The site on this bacterial luciferase-like domain-containing protein posed a mixed chemical problem. A strand offering backbone hydrogen bonds lay beside helices bearing both greasy and charged side chains, so a binder had to cover nonpolar surface without leaving polar groups buried and unpaired. All structures and outcomes described here came from model predictions, and none from experiment.

Target sequence: MFYYLTEDRRQAEELLVEVVSPTLGRSVELLRERLLIGTPAECAEKLTRLQAAGVQRVFLWPVEDETSQLVRFHEQVLPQLPS

Starting minibinder, 91 residues: MKKRKSKFIIRYRYKNEKGEIVEGRKIMEDSTIKEVLKEIEKIVKKNKNVEVEVLDPDRHAIIAARRTRKGRLIYGLSLPLNGKNEEEEEQ

Backbone model:
Amino acid sequence: MFYYLTEDRRQAEELLVEVVSPTLGRSVELLRERLLIGTPAECAEKLTRLQAAGVQRVFLWPVEDETSQLVRFHEQVLPQLPS
Amino acid sequence: MKKRKSKFIIRYRYKNEKGEIVEGRKIMEDSTIKEVLKEIEKIVKKNKNVEVEVLDPDRHAIIAARRTRKGRLIYGLSLPLNGKNEEEEEQ
């Protein structure tokens, strides 16, 4: 599952349209709903929904900016998750 | 600007020249994730074919690091949502 943390909605859409959708061969609409591209709170909410649906484990990779994105995800998304 | 500090357990392994698997551990107490990533860079610089995992016990998460064929370092995050990593039971 790809992720990218950004407060900039234009950047989020640009990544979906220009990078992620062409790479995965899926529609932007599906990927916008399924992937963790957005604010830390939006990503935490999606992960919480997956947890409630019974998903045991997810594997996550940033779309780009690997080091900074991992740091942000670890510091800003993980603390928002239940238990 | 708070920096989040935790305990991290770095585990690594590689094959030596004889094809034997060599394993190692490093515990980083009171560390930020940024400091941990710098340590990973040192480990992978010494051995191009090393596999590195970082366990975050407080979040039950695993960070995996490896090099691509082109030499770029990539990071994956394995995050349990409805279960805990079994390796935490050993501590």
């Amino acid at each position: 599952m790809f992720y990218y943390l950004t407060e900039d909605r234009r950047q989020a859409e640009e990544l979906l349209v220009e990078v992620v959708s062409p790479t995965l061969g899926r529609s932007v609409e599906l990927l916008r709903e399924r992937l963790l591209i957005g604010t830390p709170a939006e990503c935490a909410e999606k992960l919480t929904r997956l947890q409630a649906a019974g998903v045991q484990r997810v594997f996550l990779w940033p779309v780009e900016d690997e080091t900074s994105q991992l740091v942000r995800f670890h510091e800003q998304v993980l603390p928002q998750l239940p238990s | 600007m708070k920096k989040r500090k935790s305990k991290f357990i770095i585990r690594y392994r590689y094959k030596n020249e004889k094809g034997e698997i060599v394993e190692g551990r490093k515990i980083m107490e009171d560390s930020t994730i940024k400091e941990v990533l710098k340590e990973i860079e040192k480990i992978v610089k010494k051995n191009k074919n090393v596999e590195v995992e970082v366990l975050d016990p407080d979040r039950h998460a695993i960070i995996a690091a490896r090099r691509t064929r082109k030499g770029r370092l990539i990071y994956g995050l394995s995050l349990p949502l409805n279960g805990k990593n079994e390796e935490e039971e050993e501590q």

In the starting model, the binder's fifth strand paired with the target strand at Val58 and Leu60, while its first helix rested against the target helix carrying Leu70, Val71 and His74. Each step mutated the best binder so far, called the parent.

Step 1 combined Tyr75Phe and Leu79Met in the fifth strand and was expected to reduce affinity. Phe75 lay against target Leu70 as the tyrosine had. Met79 kept the leucine's contacts and also reached target Leu60 and Leu81, but binder Asn82 lost its hydrogen bonds to the target backbone at Gln51 and Val55. The longer side chain may have unsettled the adjoining loop, though neither mutation was tested alone. The parent was kept.

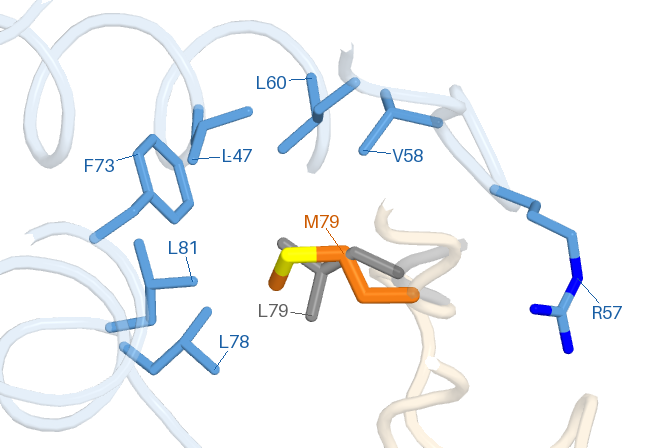
Leu79Met near target Val58, Leu60, Leu78 and Leu81, with the old side chain gray, the new one orange and target residues blue. Dashes in these pictures mark polar contacts in a single prediction; the text follows the consensus of the predictions, so the two can differ.

Step 2 introduced Ile33Lys, Ile63Phe and Arg72Gly, which were expected to reduce affinity greatly. In the parent, Ile33 of the first helix covered target Val71, His74 and Glu75, Ile63 of the fourth strand met target Leu70, and Arg72 formed a salt bridge with target Glu66. The variant could not be placed reliably, so its contacts were unknown. Putting a charge on a largely nonpolar patch while removing an ion pair was a plausible cause, and the set was dropped.

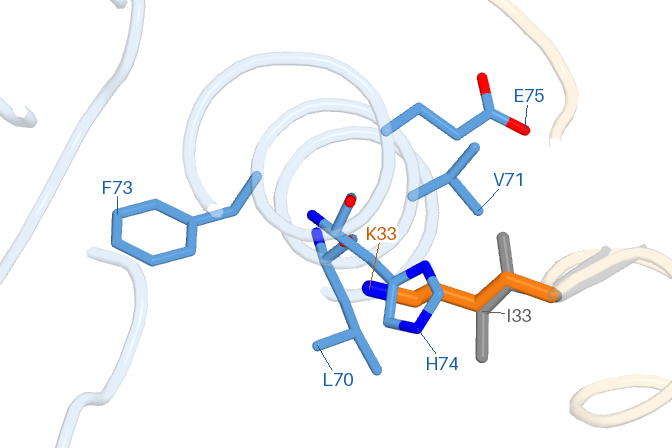
Ile33Lys, with the variant overlaid on the parent's pose, beside target Val71, His74 and Glu75.

Leu37Ala, Ile63Leu and Leu79Ile made up step 3, and the expected effect was reduced affinity. In the first helix, Ala37 gave up target Leu70 and only grazed Thr67 and Val71, while Leu63 still met that leucine. Ile79 held its backbone bond to target Val58 but moved its side chain toward Leu60 and Phe73. A new hydrogen bond from binder Glu41 to target Thr67 apparently could not offset the altered packing. The parent stayed.

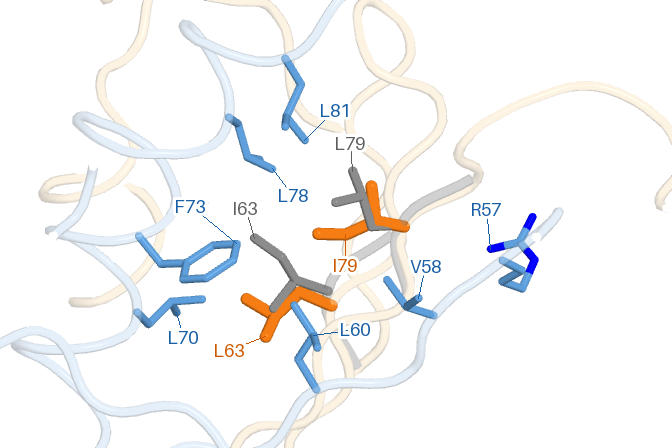
Leu79Ile and Ile63Leu among target Val58, Leu60, Leu70, Phe73 and Leu78.

Step 4, Pro80Asn alone, was expected to enhance affinity. The proline at the end of the fifth strand had leaned on target Arg57, whereas the asparagine only brushed Gln56 and Arg57. Binder Arg4 also left target Pro79, so the contacts did not explain the gain. Proline restricts the backbone, and removing it perhaps let the paired strand settle more comfortably. This variant became the parent.

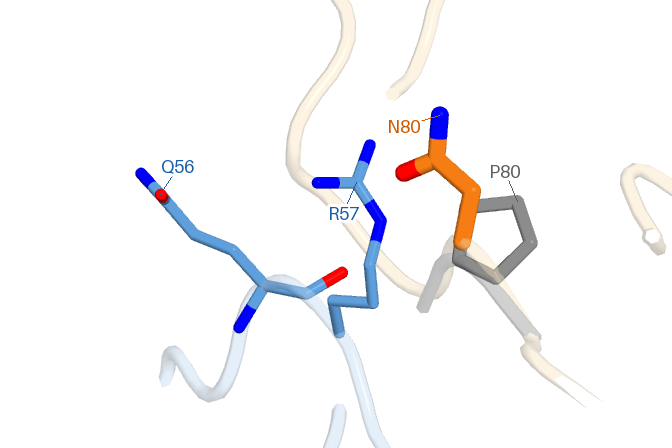
Pro80Asn beside target Gln56 and Arg57.

In step 5, Arg59Lys, Ile63Leu and Leu79Asn were expected to reduce affinity sharply. The parent's loop residue Arg59 had rested on target Leu78, and its Leu79 had sat among target Val58, Leu60 and Leu78. No trustworthy arrangement emerged for the variant, which was discarded. Asparagine is close to leucine in size, but its amide would probably lack partners in such greasy surroundings.

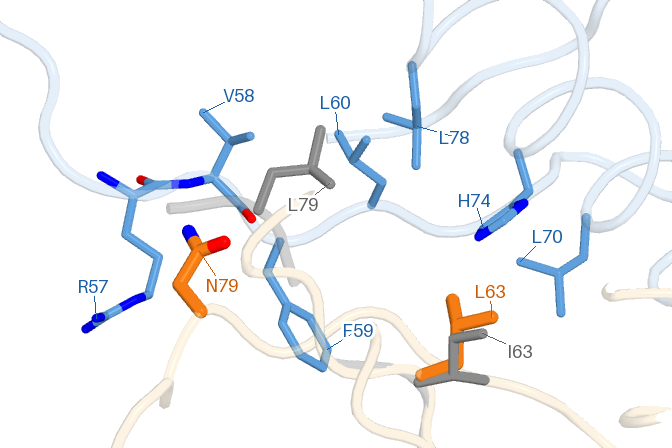
Leu79Asn and Ile63Leu, superimposed on the parent's pose, near target Val58, Leu60, Leu70 and Leu78.

Step 6 made the single mutation Leu77Ala in the fifth strand, with a large expected reduction in affinity. The backbone hydrogen bond to target Leu60 survived, but the side-chain packing against target Leu60, Leu70 and Phe73 vanished. Strand pairing alone thus seemed insufficient, with a methyl group too short to fill the space between the target's strand and helix. Leu77 was retained.

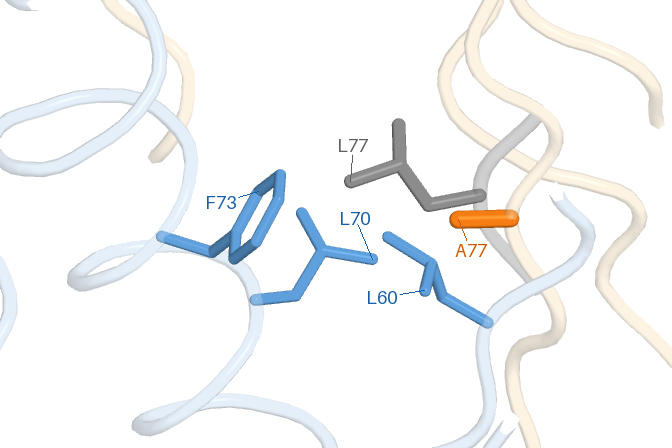
Leu77Ala facing target Leu60, Leu70 and Phe73.

Leu77Tyr followed in step 7 and was expected to reduce affinity. The tyrosine kept the leucine's partners and added packing and a hydrogen bond with target His74, while binder Leu81 slipped off target Val58. The ring probably supplied some of the bulk that alanine lacked, but in a shape that suited the site less well than leucine. The parent was unchanged.

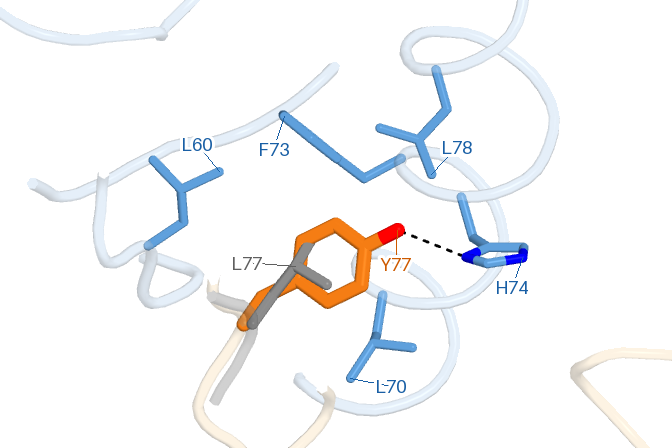
Leu77Tyr with target Leu60, Leu70, Phe73 and His74.

Step 8 paired Ile63Pro with Gly83Ser, and a steep reduction in affinity was expected. Ile63 had touched target Leu70, and loop residue Gly83 had only skimmed target Gln56. The variant's position on the target was too uncertain to interpret. Proline lacks the amide hydrogen used in sheet pairing and may have damaged the fourth strand, although a cost from the serine could not be excluded. Neither was kept.

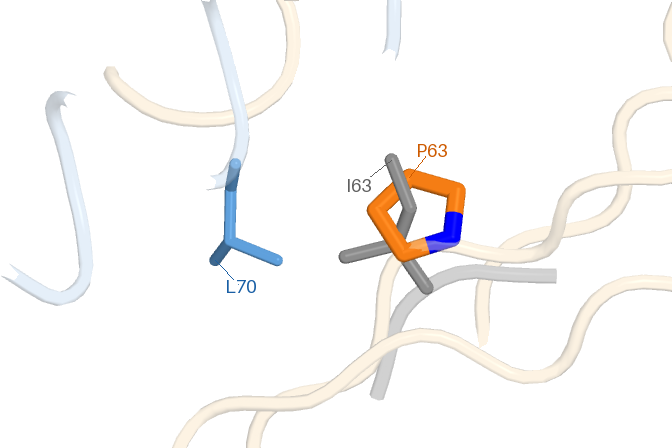
Ile63Pro next to target Leu70.

Met1Ser and Lys2Ser, at the binder's amino terminus, formed step 9 and were expected to enhance affinity. Met1 had lain against target Gln80, whereas neither Lys2 nor the new serines made any lasting contact with the target. The interface offered no clear reason for the gain, though small polar residues generally suit an exposed tail. Both mutations were carried forward.

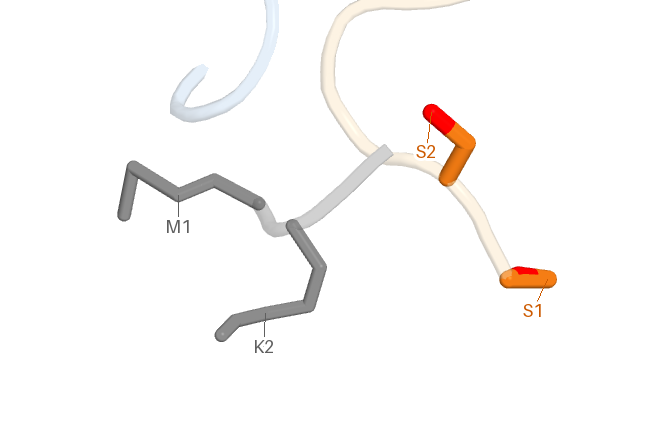
Met1Ser and Lys2Ser, with the old binder overlaid on the new pose and no target residue near enough to draw.

Step 10 brought Lys3Met, Ser6Phe and Leu77Val, together expected to reduce affinity. In the terminal loop, Met3 and Phe6 made firmer contacts than their predecessors, with target Glu75 and His74 respectively. Val77, like the earlier alanine, kept its backbone bond but lost the packing against target Leu60, Leu70 and Phe73. Gains at the rim apparently did not repay a gap at the centre, and the parent stood.

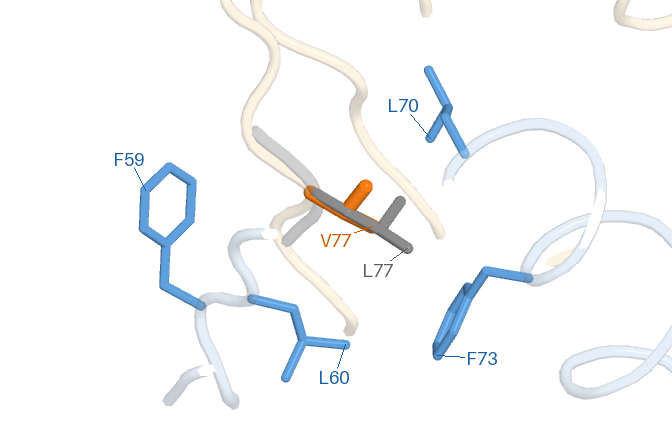
Leu77Val near target Phe59, Leu60, Leu70 and Phe73.

For step 11, Ile33Lys, Leu37Ala and Arg59His, the expectation was greatly reduced affinity. The original residues had covered a helical stretch of the target, with Leu37 on its Leu70, Ile33 on its Val71, His74 and Glu75, and Arg59 on its Leu78. The model found no dependable placement for the variant, perhaps because so much of that cover changed at once. It was set aside.

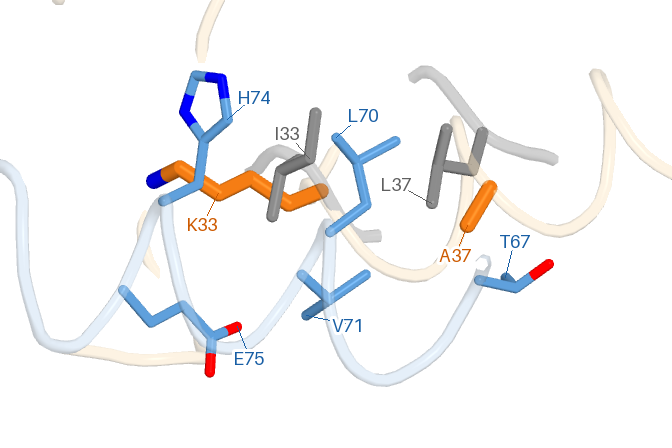
Ile33Lys and Leu37Ala along target Thr67, Leu70, Val71, His74 and Glu75.

Step 12 joined Ile33His to Leu79Ile and was expected to reduce affinity severely. His33 retained target His74 but lost Val71 and Glu75, and the Ile79 side chain traded target Val58 for Phe73. Target His74 also lost its contact with binder Phe8 and its hydrogen bond with binder Asp56, although binder Arg59 and Ile63 moved against it. Either the polar ring or the differently branched strand residue could have disturbed the fit, and both were rejected.

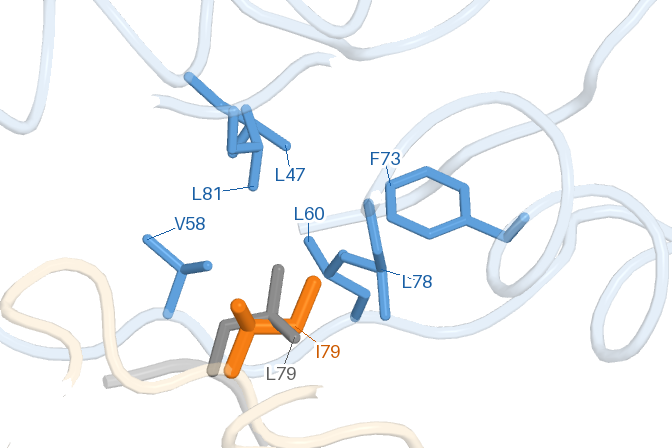
Leu79Ile amid target Val58, Leu60, Phe73 and Leu78.

Leu79Tyr, alone in step 13, was expected to reduce affinity by a wide margin. The backbone bond to target Val58 persisted, but the side chain left target Val58 and Leu60 and lay against target Leu78 and Leu81. The binder's own Leu81 lost target Val58 as well. The phenol ring seemed too large for the recess that leucine had occupied, so Leu79 remained.

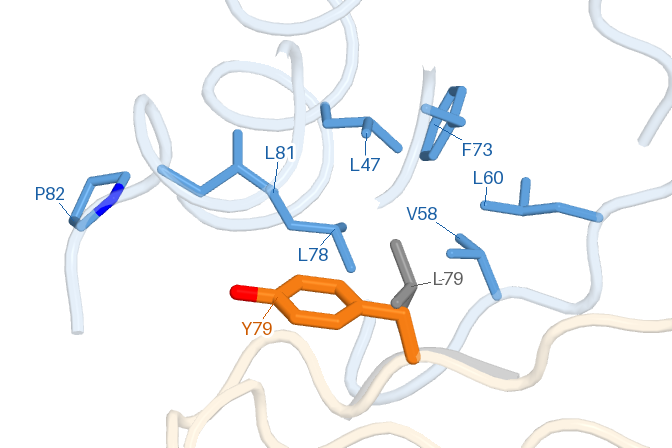
Leu79Tyr with target Val58, Leu60, Leu78 and Leu81.

In step 14, Arg59Ser and Leu77Phe were expected to reduce affinity strongly. Ser59 still reached target Leu78. Phe77 kept target Leu60 and Phe73 but lost Leu70, and binder Leu81 came away from target Val58, as it had with Tyr77. That echo suggested that a ring here shifted the strand and its following loop, though the shorter residue at 59 may have shared the blame. The parent was kept.

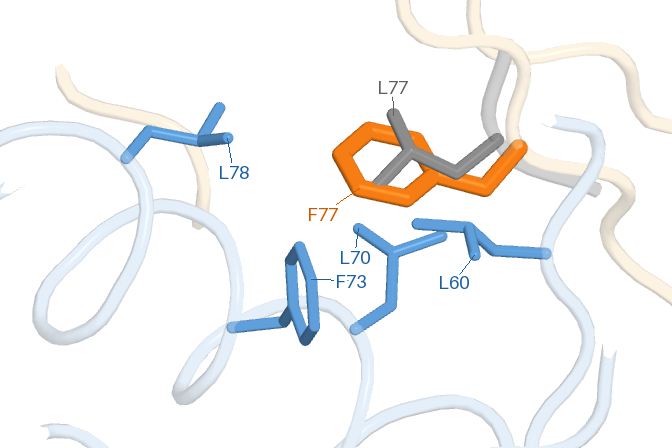
Leu77Phe beside target Leu60, Leu70, Phe73 and Leu78.

Step 15 combined Leu37Ile, Tyr75Phe and Ser78Glu, which were expected to enhance affinity. Ile37 added target Thr67 to the existing Leu70 contact. Phe75 spread from target Leu70 onto Glu66 and Thr67, with a backbone hydrogen bond to Glu66. Glu78 stayed against target Phe59 and formed a salt bridge with target Arg57. Charge pairing and broader helix coverage plausibly outweighed binder Leu77 losing target Leu70, but no one mutation could be credited. All three entered the parent.

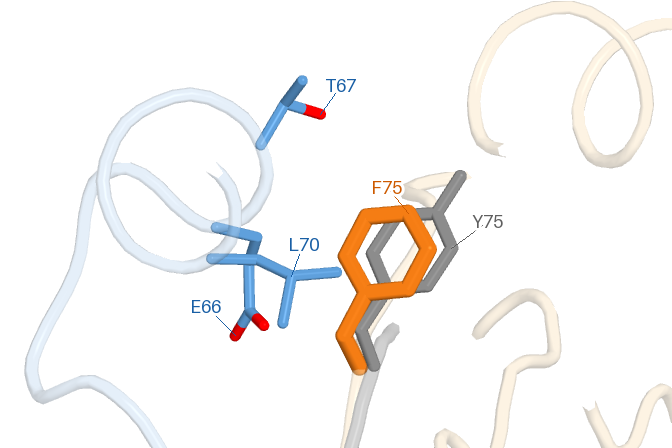
Tyr75Phe by target Glu66, Thr67 and Leu70.

Phe8Pro, Leu77Phe and Glu88Asp came in step 16, with affinity expected to be much reduced. Pro8, in the first strand, abandoned target His74, and position 88 stayed clear of the target. Phe77 reached further than leucine, adding target Tyr3, Leu70 and His74, yet binder Asp56 lost its hydrogen bond to target His74 and binder Arg59 left target Leu78. Crowding by the ring and a strand weakened by proline were both credible causes. None was adopted.

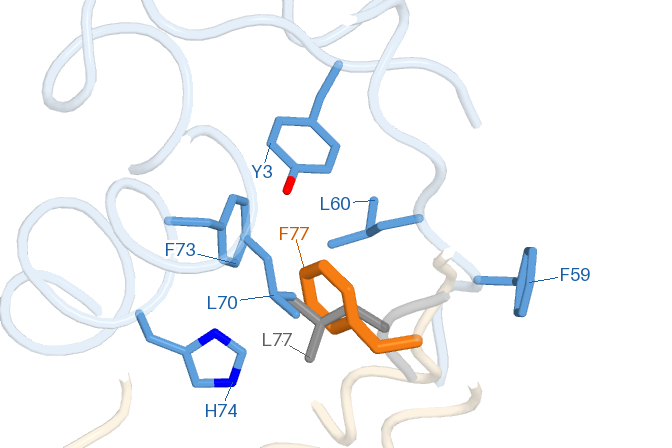
Leu77Phe among target Tyr3, Leu60, Leu70, Phe73 and His74.

Step 17 tried Ile33His, Arg59Gln and Leu77Ser, a set expected to reduce affinity heavily. His33 kept the isoleucine's partners this time, while Gln59 held target Leu78 but lost His74. Ser77 gained a hydrogen bond to target His74 and surrendered the packing against target Leu60 and Phe73. A polar contact was probably a poor exchange for buried hydrocarbon, in line with the other small residues at 77. The parent stayed.

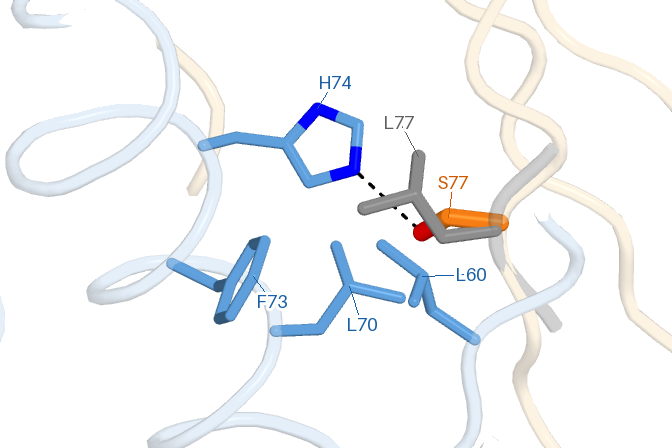
Leu77Ser near target Leu60, Leu70, Phe73 and His74.

With Ile33Leu and Arg59Tyr, step 18 was expected to reduce affinity greatly. Leu33 exchanged target Glu75 for Leu70, and Tyr59 added target Pro79 to the arginine's contacts. Elsewhere, binder Phe75 lost its hydrogen bond to target Glu66 and its packing against Glu66 and Thr67. The pair may have tilted the binder along the target helix, and it was not carried forward.

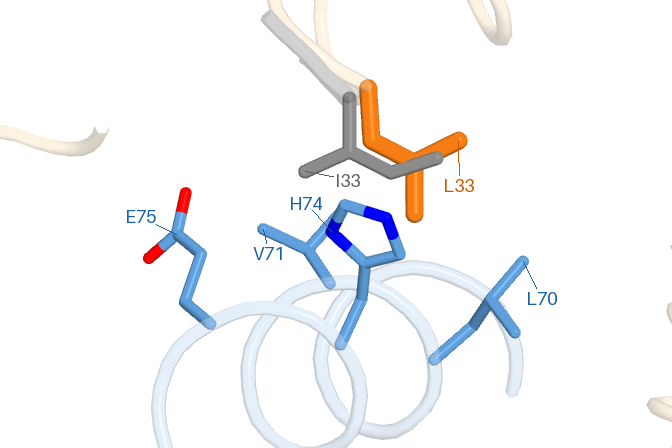
Ile33Leu against target Leu70, Val71, His74 and Glu75.

Step 19 introduced Val50Ala, Ile74Leu and Gly76Ser, and enhanced affinity was expected. Loop position 50 had no persistent target contact before or after. In the fifth strand, Leu74 lay against target Glu66 as the isoleucine had, and Ser76 only grazed target Leu60, where glycine had brushed Leu60 and Trp61. Binder Asn82 lost a hydrogen bond to target Gln56. These contacts left the gain unexplained, although replacing glycine may have steadied the strand. The set was accepted.

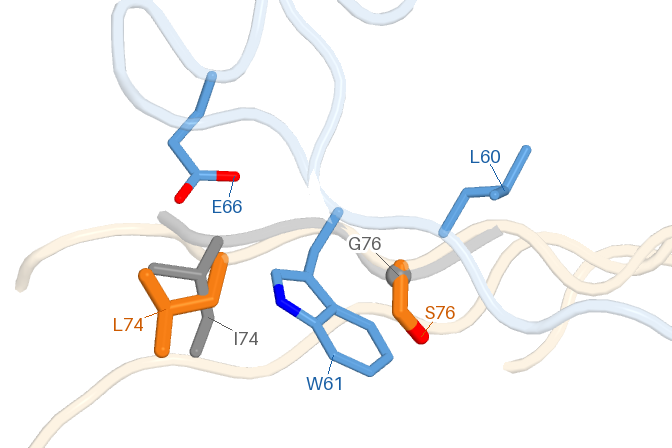
Ile74Leu and Gly76Ser near target Leu60, Trp61 and Glu66.

That variant was the best overall, carrying Met1Ser, Lys2Ser, Leu37Ile, Val50Ala, Ile74Leu, Tyr75Phe, Gly76Ser, Ser78Glu and Pro80Asn. Together these were expected to enhance affinity greatly over the starting design, and the interface was modelled with confidence.

Final sequence: SSKRKSKFIIRYRYKNEKGEIVEGRKIMEDSTIKEVIKEIEKIVKKNKNAEVEVLDPDRHAIIAARRTRKGRLLFSLELNLNGKNEEEEEQ

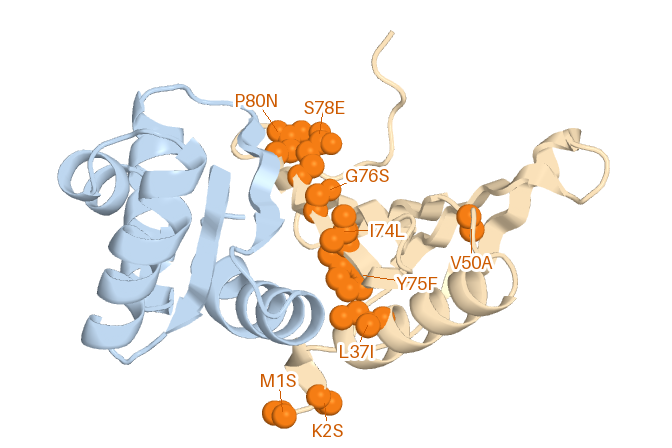
The whole final complex, with the target pale blue, the binder pale orange and side chains that differ from the start as orange spheres.

The predictions favored a binder strand paired with target Val58 and Leu60 and bearing leucines at 77 and 79, the first against target Leu60 and Phe73 and the second among target Val58, Leu60 and Leu78. Single mutations supported both choices, and every design with another residue at either position fared worse. Binder Leu81, never varied, extended the interface to target Leu50, Gln51 and Val55. Around this core, the predictions preferred asparagine to proline at 80 and, as a group, an acidic residue at 78 facing target Arg57 with Phe75 and Ile37 over target Thr67 and Leu70. Leu74 and Ser76 likewise arrived within a favorable group.

Along the target helix, the favored design kept nonpolar Phe8, Ile33 and Ile63, with Arg59 lying on target His74 and Leu78 and Asp56 hydrogen-bonded to that histidine, though none of these was tested alone. The predictions argued against small, polar or aromatic replacements for the two central leucines and, less directly, against prolines in the strands or polar residues at 33. Extra contacts were not in themselves a sign of higher expected affinity, particularly when established ones were lost.